The binder covers a surface of strands and loops, edged by short helices, on a YbaK/aminoacyl-tRNA synthetase-associated domain-containing protein from Candidatus Pacearchaeota. Exposed backbone lies there among aromatic, aliphatic and charged side chains. The structures and binding effects described here are computed, not measured.

Target sequence: MSTQKIKDLKLEDYLNKHKISYTLYNHPAVFTVAESDKITKHIPGLRIKNLFLKSDSGKYYLVCLNGHKRLDLKLLKSKLNEKKIHFASPEELKEELNLTPGSVSMLGMINSIKTHLIVDEEVWSSKLIGLHPNINTATLTLENSQLKKFCKSLDKSFEVINLE

Starting sequence of the 91-residue minibinder: MSDELTEKEEELFEKFYEKVVEFLEKEDPELAERLKEKVEEYGLSDKAALYIVILQFVAESNMSKEVTKKLKKLMEEFPDLEEIVIRYVNF

Computed backbone of the complex, before any changes:
Amino acid sequence: MSTQKIKDLKLEDYLNKHKISYTLYNHPAVFTVAESDKITKHIPGLRIKNLFLKSDSGKYYLVCLNGHKRLDLKLLKSKLNEKKIHFASPEELKEELNLTPGSVSMLGMINSIKTHLIVDEEVWSSKLIGLHPNINTATLTLENSQLKKFCKSLDKSFEVINLE
Amino acid sequence: MSDELTEKEEELFEKFYEKVVEFLEKEDPELAERLKEKVEEYGLSDKAALYIVILQFVAESNMSKEVTKKLKKLMEEFPDLEEIVIRYVNF
């Protein structure tokens, strides 16, 4: 049984305050889905991919989907009524979510200034998901009820979209 | 086997890395050396990780805004990388 603490103290306090239950697993740093598959294969749950994007209209989006799914940018733009969407800069990521590339997570939304959270329907309906606790040397797993509790605890809007 | 880069995609990420190192060597040789050390330290098995390590390095290194702007323009010379990265990385 692991009683290890989340290194991001603000995140840990937030999850405790909102009574969000999780299981924490520490591991070497992972940067890609292929590395994650090898290094974290013992960790259960759907591994999700988190993409921090910016539109030409100046809006920020954090898009969460199955780590093995290919994001269809044309579909995303259509669903969001955006003309152009691209990766935001590492500086913008730090300012908006207090995260660095490779460690992006839905859980970074606790730091959001104006970022819109987009959750793919597959993630929203998954029994168990795995994601980084704002650092790429750990994976946190959440059961579906806890994922939903986290999203609903946010003061900022989130949206569930079918990205298939 | 899970999602893996093609040989062509690996070559593209390697070329990108070489160009970034070349750029940094001209702007600040100590930054170039630190980036190379970081890449060697991780022992990357997947060349798409080079892209993320470079971005993480930029976020951590306190580069000037002018150097950061020039690096962003260099990255625009590799427009296919962003579409490839979306398939393989947590960004």
């Amino acid at each position: 049984m692991s009683t290890q603490k989340i290194k991001d103290l603000k995140l840990e306090d937030y999850l405790n305050k909102h009574k969000i239950s999780y299981t924490l697993y520490n591991h070497p740093a992972v940067f890609t889905v292929a590395e994650s598959d090898k290094i974290t294969k013992h960790i259960p749950g759907l591994r999700i991919k988190n993409l921090f994007l910016k539109s030409d209209s100046g809006k920020y989006y954090l898009v969460c989907l199955n780590g093995h799914k290919r994001l269809d940018l044309k579909l995303l733009k259509s669903k969001l009524n955006e003309k152009k969407i691209h990766f935001a800069s590492p500086e913008e990521l730090k300012e908006e979510l207090n995260l660095t590339p490779g460690s992006v997570s839905m859980l970074g939304m606790i730091n959001s200034i104006k970022t819109h959270l987009i959750v793919d329907e597959e993630v929203w309906s998954s029994k168990l998901i795995g994601l980084h606790p704002n650092i790429n040397t750990a994976t946190l797993t959440l059961e579906n009820s806890q994922l939903k509790k986290f999203c609903k605890s946010l003061d900022k809007s989130f949206e569930v979209i079918n990205l298939e | 086997m899970s999602d893996e880069l093609t040989e062509k995609e690996e070559e593209l990420f390697e070329k990108f890395y070489e160009k970034v190192v070349e750029f940094l060597e001209k702007e600040d040789p100590e930054l170039a050396e630190r980036l190379k050390e970081k890449v060697e330290e991780y022992g990357l098995s997947d060349k798409a990780a080079l892209y993320i390590v470079i971005l993480q390095f930029v976020a951590e290194s306190n580069m000037s805004k002018e150097v950061t702007k020039k690096l962003k323009k260099l990255m625009e010379e590799f427009p296919d990388l962003e579409e490839i990265v979306i398939r393989y990385v947590n960004f």

## Design 1: L55→V + A59→L

In the binder's third helix, L55 rests against target P90 and P101, while A59 only grazes that area. The pair of swaps is predicted to be neutral. V55 keeps both prolines and L59 reaches target P90, E91 and T100, but binder E82 and V85 lose hold of target F87. Gains and losses may cancel, and the starting design stays.

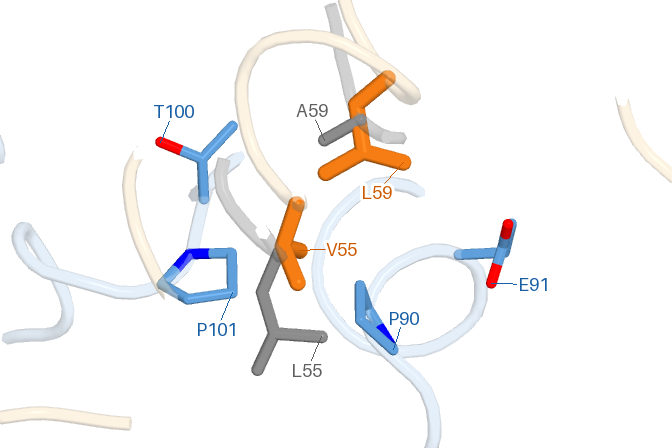
L55→V + A59→L near target P90, E91, T100 and P101, with old side chains gray, new ones orange and target residues blue. Here and below, any dashes link polar atoms that lie close in one sampled model; the text counts only contacts that most of the models share.

## Design 2: F91→L

The binder's last residue, F91, lies against target F87 and P101 and forms backbone hydrogen bonds with target N50 and F52. Leucine here is predicted to be neutral and is not kept. Only the F52 bond disappears, suggesting that an aliphatic group can fill this nonpolar site about as well as a phenyl ring.

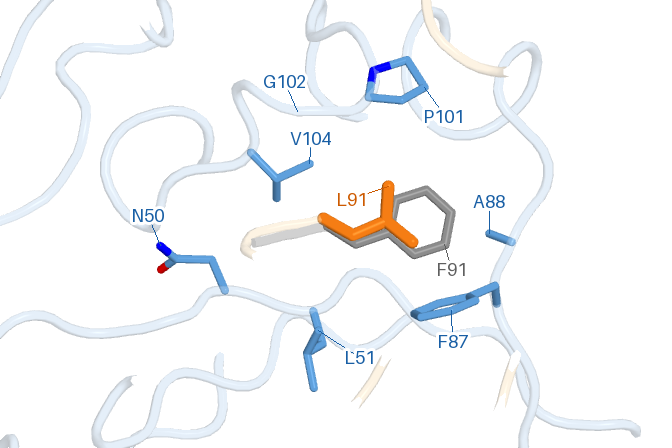
F91→L beside target N50, F87 and P101.

## Design 3: L44→F + F91→W

Binder loop residue L44 touches target F31, and F91 contacts target F87 and P101. Enlarging both is predicted to be neutral, so neither swap stays. F44 still meets F31, while W91 shifts to target L51 and P90 and hydrogen-bonds to the A88 backbone. The binder's fifth helix loses contacts with target L73 and F87, so the extra bulk seems merely to redistribute packing.

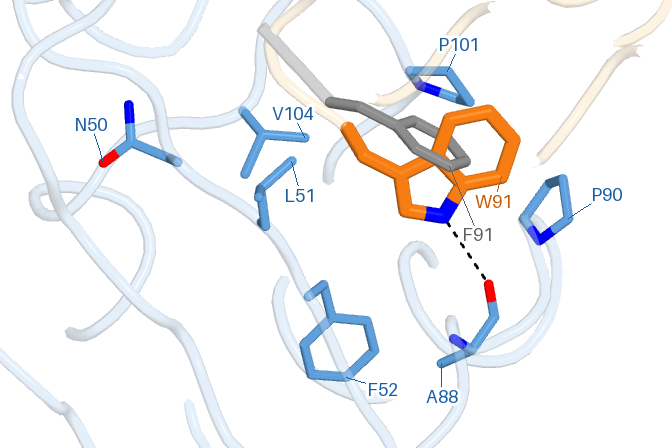
F91→W among target L51, A88, P90 and P101.

## Design 4: D46→E

D46, in a binder loop, touches and hydrogen-bonds to target T32. Lengthening it is predicted to be neutral, and aspartate remains. Glutamate makes the same contacts, probably because either carboxylate can reach the threonine.

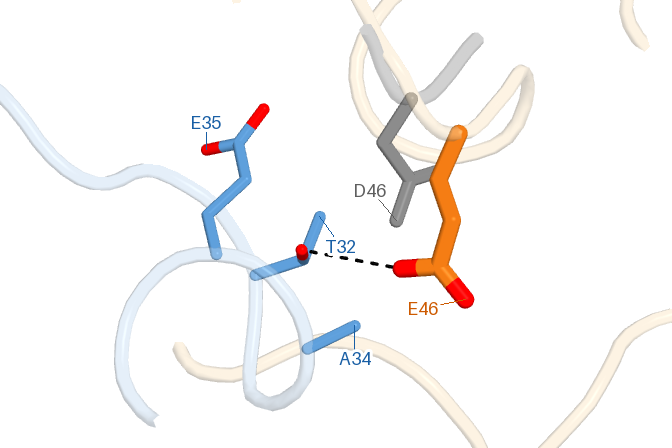
D46→E beside target T32, A34 and E35.

## Design 5: A49→Q + Y51→I

Both positions lie in the binder's third helix, where A49 sits against target F31 and Y51 brushes target F87. The combination is predicted to be deleterious and is dropped. The model cannot place this binder reliably, so its contacts are unknown. Glutamine might crowd F31, or losing tyrosine might unsettle the binder's fold, but neither swap is tested alone.

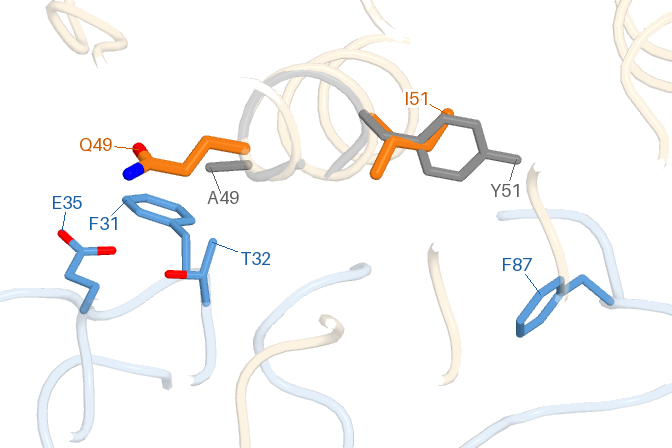
A49→Q + Y51→I with target F31, T32, E35 and F87.

## Design 6: Y42→H + Y88→I

Y42, in the binder's second helix, touches target F31, while Y88, ending the fifth, shares a backbone hydrogen bond with target V33. These swaps are predicted to be neutral and are set aside. H42 preserves the F31 contact, but I88 only skims T32 and V33, and the binder's tail loses backbone bonds to target N50 and F52. The contacts do not explain why these losses cost so little.

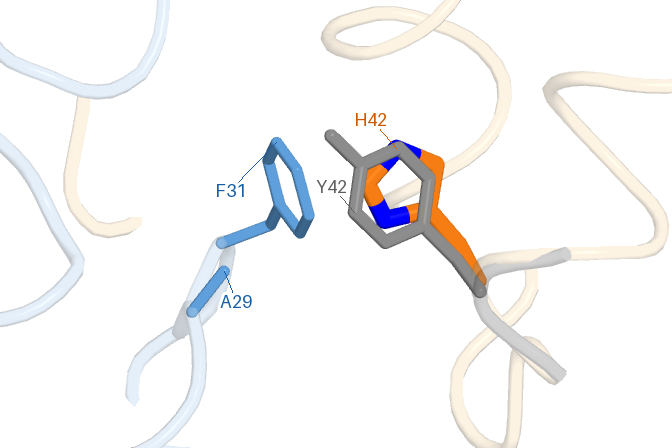
Y42→H beside target A29 and F31.

## Design 7: Y88→Q + F91→Y

Binder Y88 bonds to the backbone of target V33, and F91 combines backbone bonds to target N50 and F52 with packing against F87 and P101. Replacing both is predicted to be neutral, leaving the starting design in place. Q88 makes only glancing contact, and Y91 retains just P101. The tail may tolerate more than one arrangement.

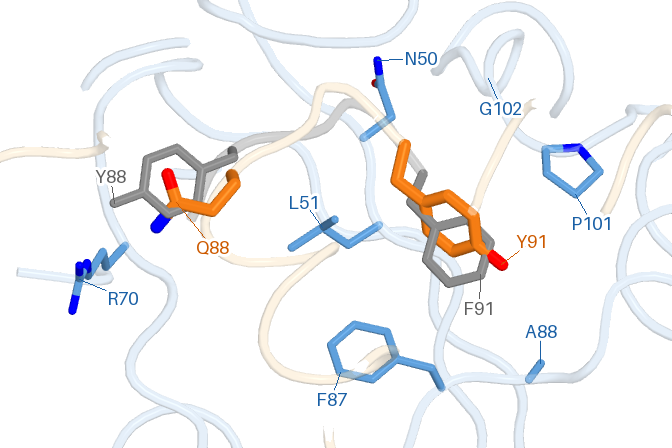
Y88→Q + F91→Y near target N50, R70, F87 and P101.

## Design 8: K65→D + R87→N

K65, in the binder's fourth helix, has no lasting contact with the target. R87, in the fifth, lies against target R70, bringing like charges together. The result is predicted to be neutral, and neither swap is retained. N87 still touches R70 and hydrogen-bonds to target K49 and the L71 backbone. Removing the repulsion appears insufficient, at least alongside K65→D.

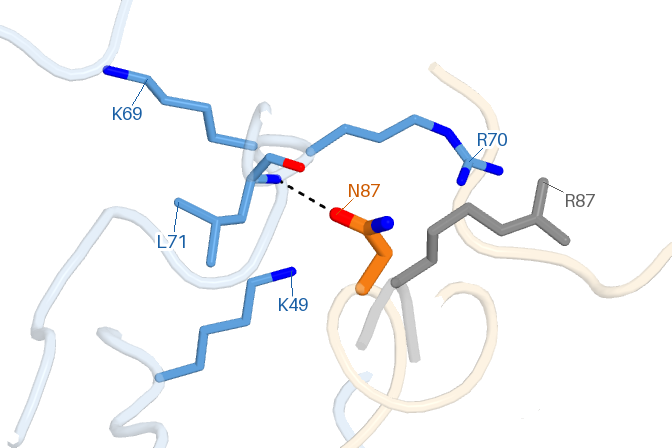
R87→N beside target K49, R70 and L71.

## Design 9: Y88→T

Binder Y88 meets target V33 through a backbone hydrogen bond. Threonine is predicted to be neutral and is not adopted. The bond survives, suggesting that the ring contributes little in the starting design.

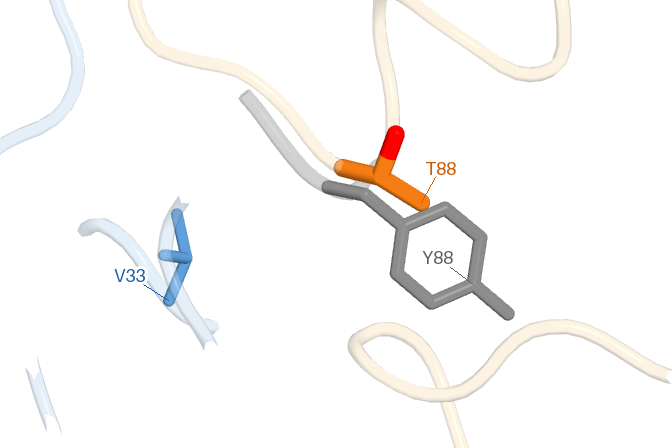
Y88→T beside target V33.

## Design 10: E82→K + Y88→E

In the binder's fifth helix, E82 touches target F87 and hydrogen-bonds to its backbone, while Y88 bonds to target V33. This pair is predicted to be neutral and goes no further. E88 keeps the V33 bond, K82 scarcely reaches F87, and binder I86 loses target L73. The E82 hydrogen bond therefore looks dispensable, unless E88 compensates.

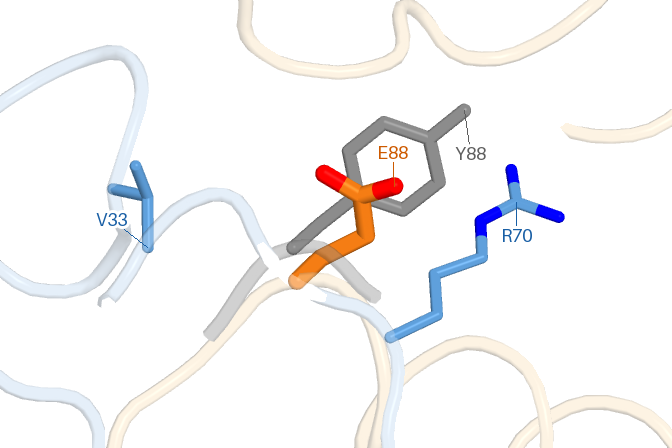
Y88→E near target V33 and R70.

## Design 11: D3→M + R87→D

Near the binder's amino terminus, D3 hydrogen-bonds to target H68, while R87 faces the like charge of target R70. Changing both is predicted to be beneficial, making this the best design so far. M3 lies against H68 and R70. D87 forms a salt bridge with R70, and its backbone bonds to target K49, a bond that binder I86 gives up.

Turning repulsion into attraction is a plausible reason, and fits the neutral result with uncharged asparagine. The methionine's packing may also contribute.

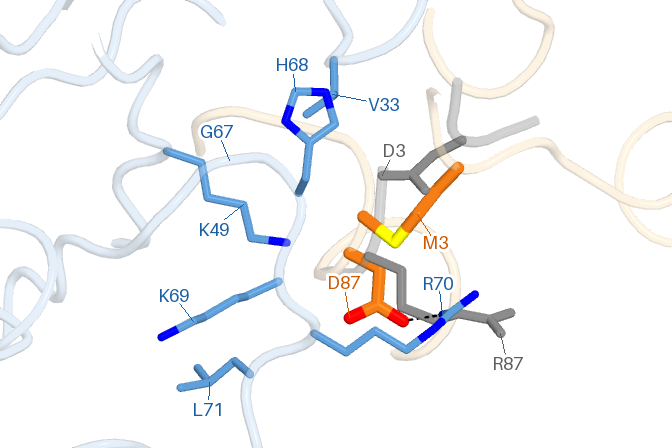
D3→M + R87→D around target K49, H68 and R70.

## Design 12: I86→M + F91→Y

In the best design so far, I86 contacts target L51, L73 and F87, and F91 lies against target F87 and P101. Together the swaps are predicted to be beneficial, and both are carried forward. M86 trades L51 for target H86. Y91 keeps the old contacts, reaches target L93 and hydrogen-bonds to the A88 backbone, while binder E82 and E83 gain contacts nearby.

Flexible methionine and the added hydroxyl may improve the fit around F87. Tyrosine gave no gain in design 7, so it cannot take sole credit.

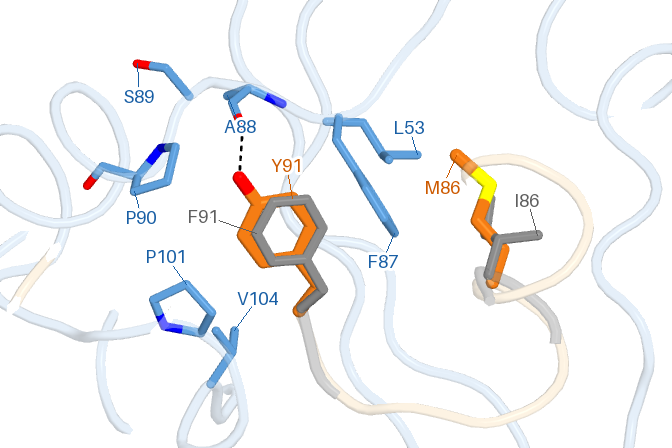
I86→M + F91→Y among target F87, A88, P90 and P101.

## Design 13: Y88→M

Binder Y88 still shares its backbone hydrogen bond with target V33. Methionine is predicted to be deleterious, so tyrosine stays. The bond persists, but binder M3 loses target R70 and binder E83 loses target L73. The effect may be indirect, though the contacts offer no clear cause.

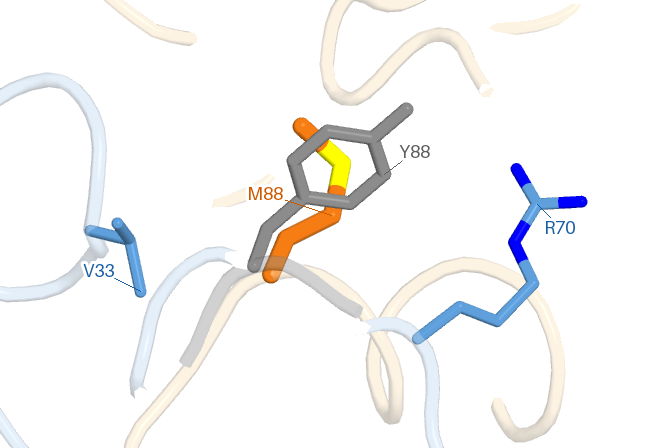
Y88→M near target V33 and R70.

## Design 14: N90→L

In the binder's tail, N90 touches target K49 and hydrogen-bonds to target N50 and G102. This single swap is predicted to be beneficial and joins the best design so far. L90 stays against K49 and makes backbone bonds with target F31 and N50. Binder Y91 exchanges its N50 and A88 bonds for packing against N50 and L51.

Leucine probably suits the hydrocarbon stem of K49 and its nonpolar surroundings. It also avoids the cost of stripping water from an amide, while the backbone still supplies hydrogen bonds.

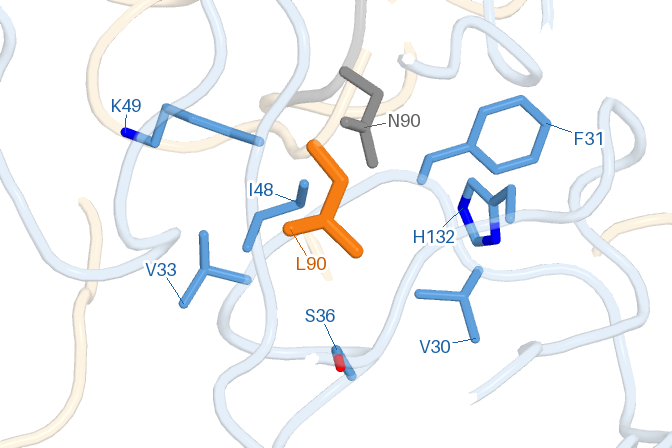
N90→L among target F31, V33, I48 and K49.

## Design 15: Y88→K + V89→T

Binder Y88 now hydrogen-bonds to target R70 as well as V33, while V89 only brushes target F31, T32, V33 and K49. The two swaps are predicted to be beneficial, and both are kept. K88 retains the V33 backbone bond, T89 settles against T32, and binder L90 gains V33. Binder M1 replaces M3 against R70, while E82 and E83 each loosen their hold.

Closer seating of the tail along T32 and V33 may explain the gain, though the swaps' shares cannot be separated.

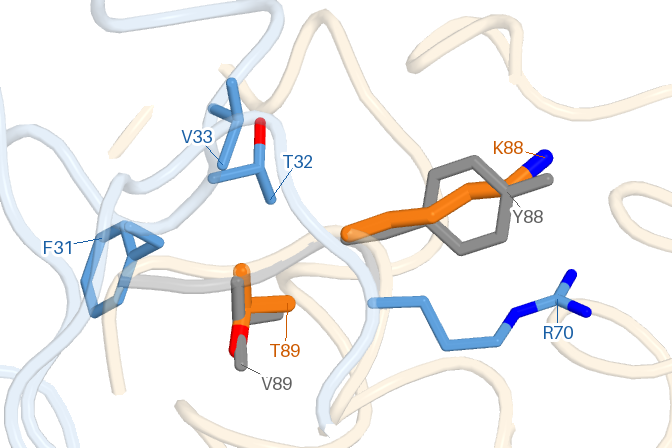
Y88→K + V89→T beside target F31, T32, V33 and R70.

## Design 16: A48→E

A48, in the binder's third helix, makes slight contact with target T32. Glutamate is predicted to be deleterious and is rejected. E48 does reach T32, but binder D46 loses its packing against target E35 and now has an unfavorable charge encounter with it. Crowding negative charges together probably outweighs the added contact.

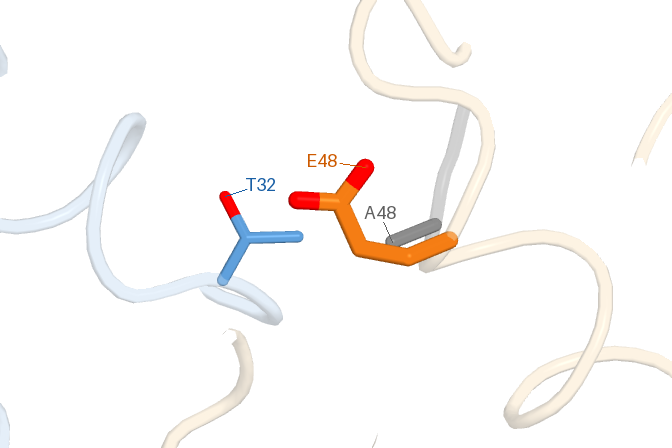
A48→E beside target T32.

## What the target asks of a binder

Design 15 is the best overall, carrying D3→M + I86→M + R87→D + Y88→K + V89→T + N90→L + F91→Y. It is predicted to bind far better than the starting design, with a confidently modelled interface.

Final sequence: MSMELTEKEEELFEKFYEKVVEFLEKEDPELAERLKEKVEEYGLSDKAALYIVILQFVAESNMSKEVTKKLKKLMEEFPDLEEIVMDKTLY

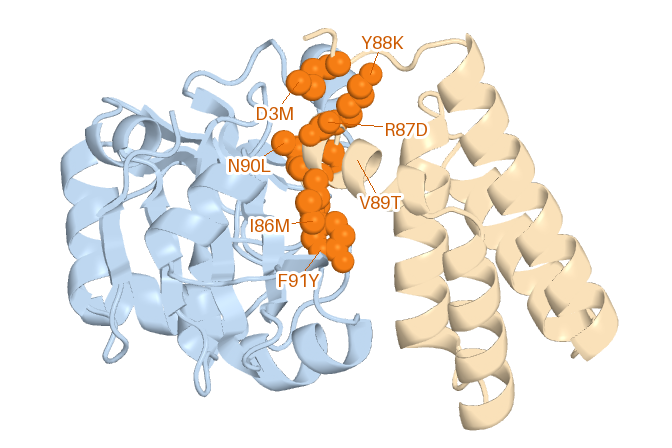
The final complex, with the target pale blue, the binder pale orange and side chains that differ from the start as orange spheres.

The predictions favor a largely nonpolar cradle for target F31, made by binder Y42, L44, A49, I52 and V53. Beside it, binder L55 covers target P90 and P101, Q56 bonds to the P101 backbone, and D46 bonds to target T32. Conservative swaps at 42, 44, 46 and 55 bring no predicted gain.

The improvements center on the binder's carboxyl end. The predictions favor methionine at 86 against target L73 and F87, an acid at 87 opposite target R70, leucine at 90 against target V33 and K49, and tyrosine at 91 against target F87 and P101. Methionine at 3 covers target H68, and threonine at 89 meets target T32. Position 88 bonds through its backbone, and its side-chain preference depends on context. Of the retained swaps, only N90→L is shown to help alone.

The predictions argue against more negative charge near target E35, methionine at 88 in the setting tested, and the pairing A49→Q + Y51→I. They favor a tail whose backbone can hydrogen-bond to the target while its side chains match the local charge and nonpolar surface.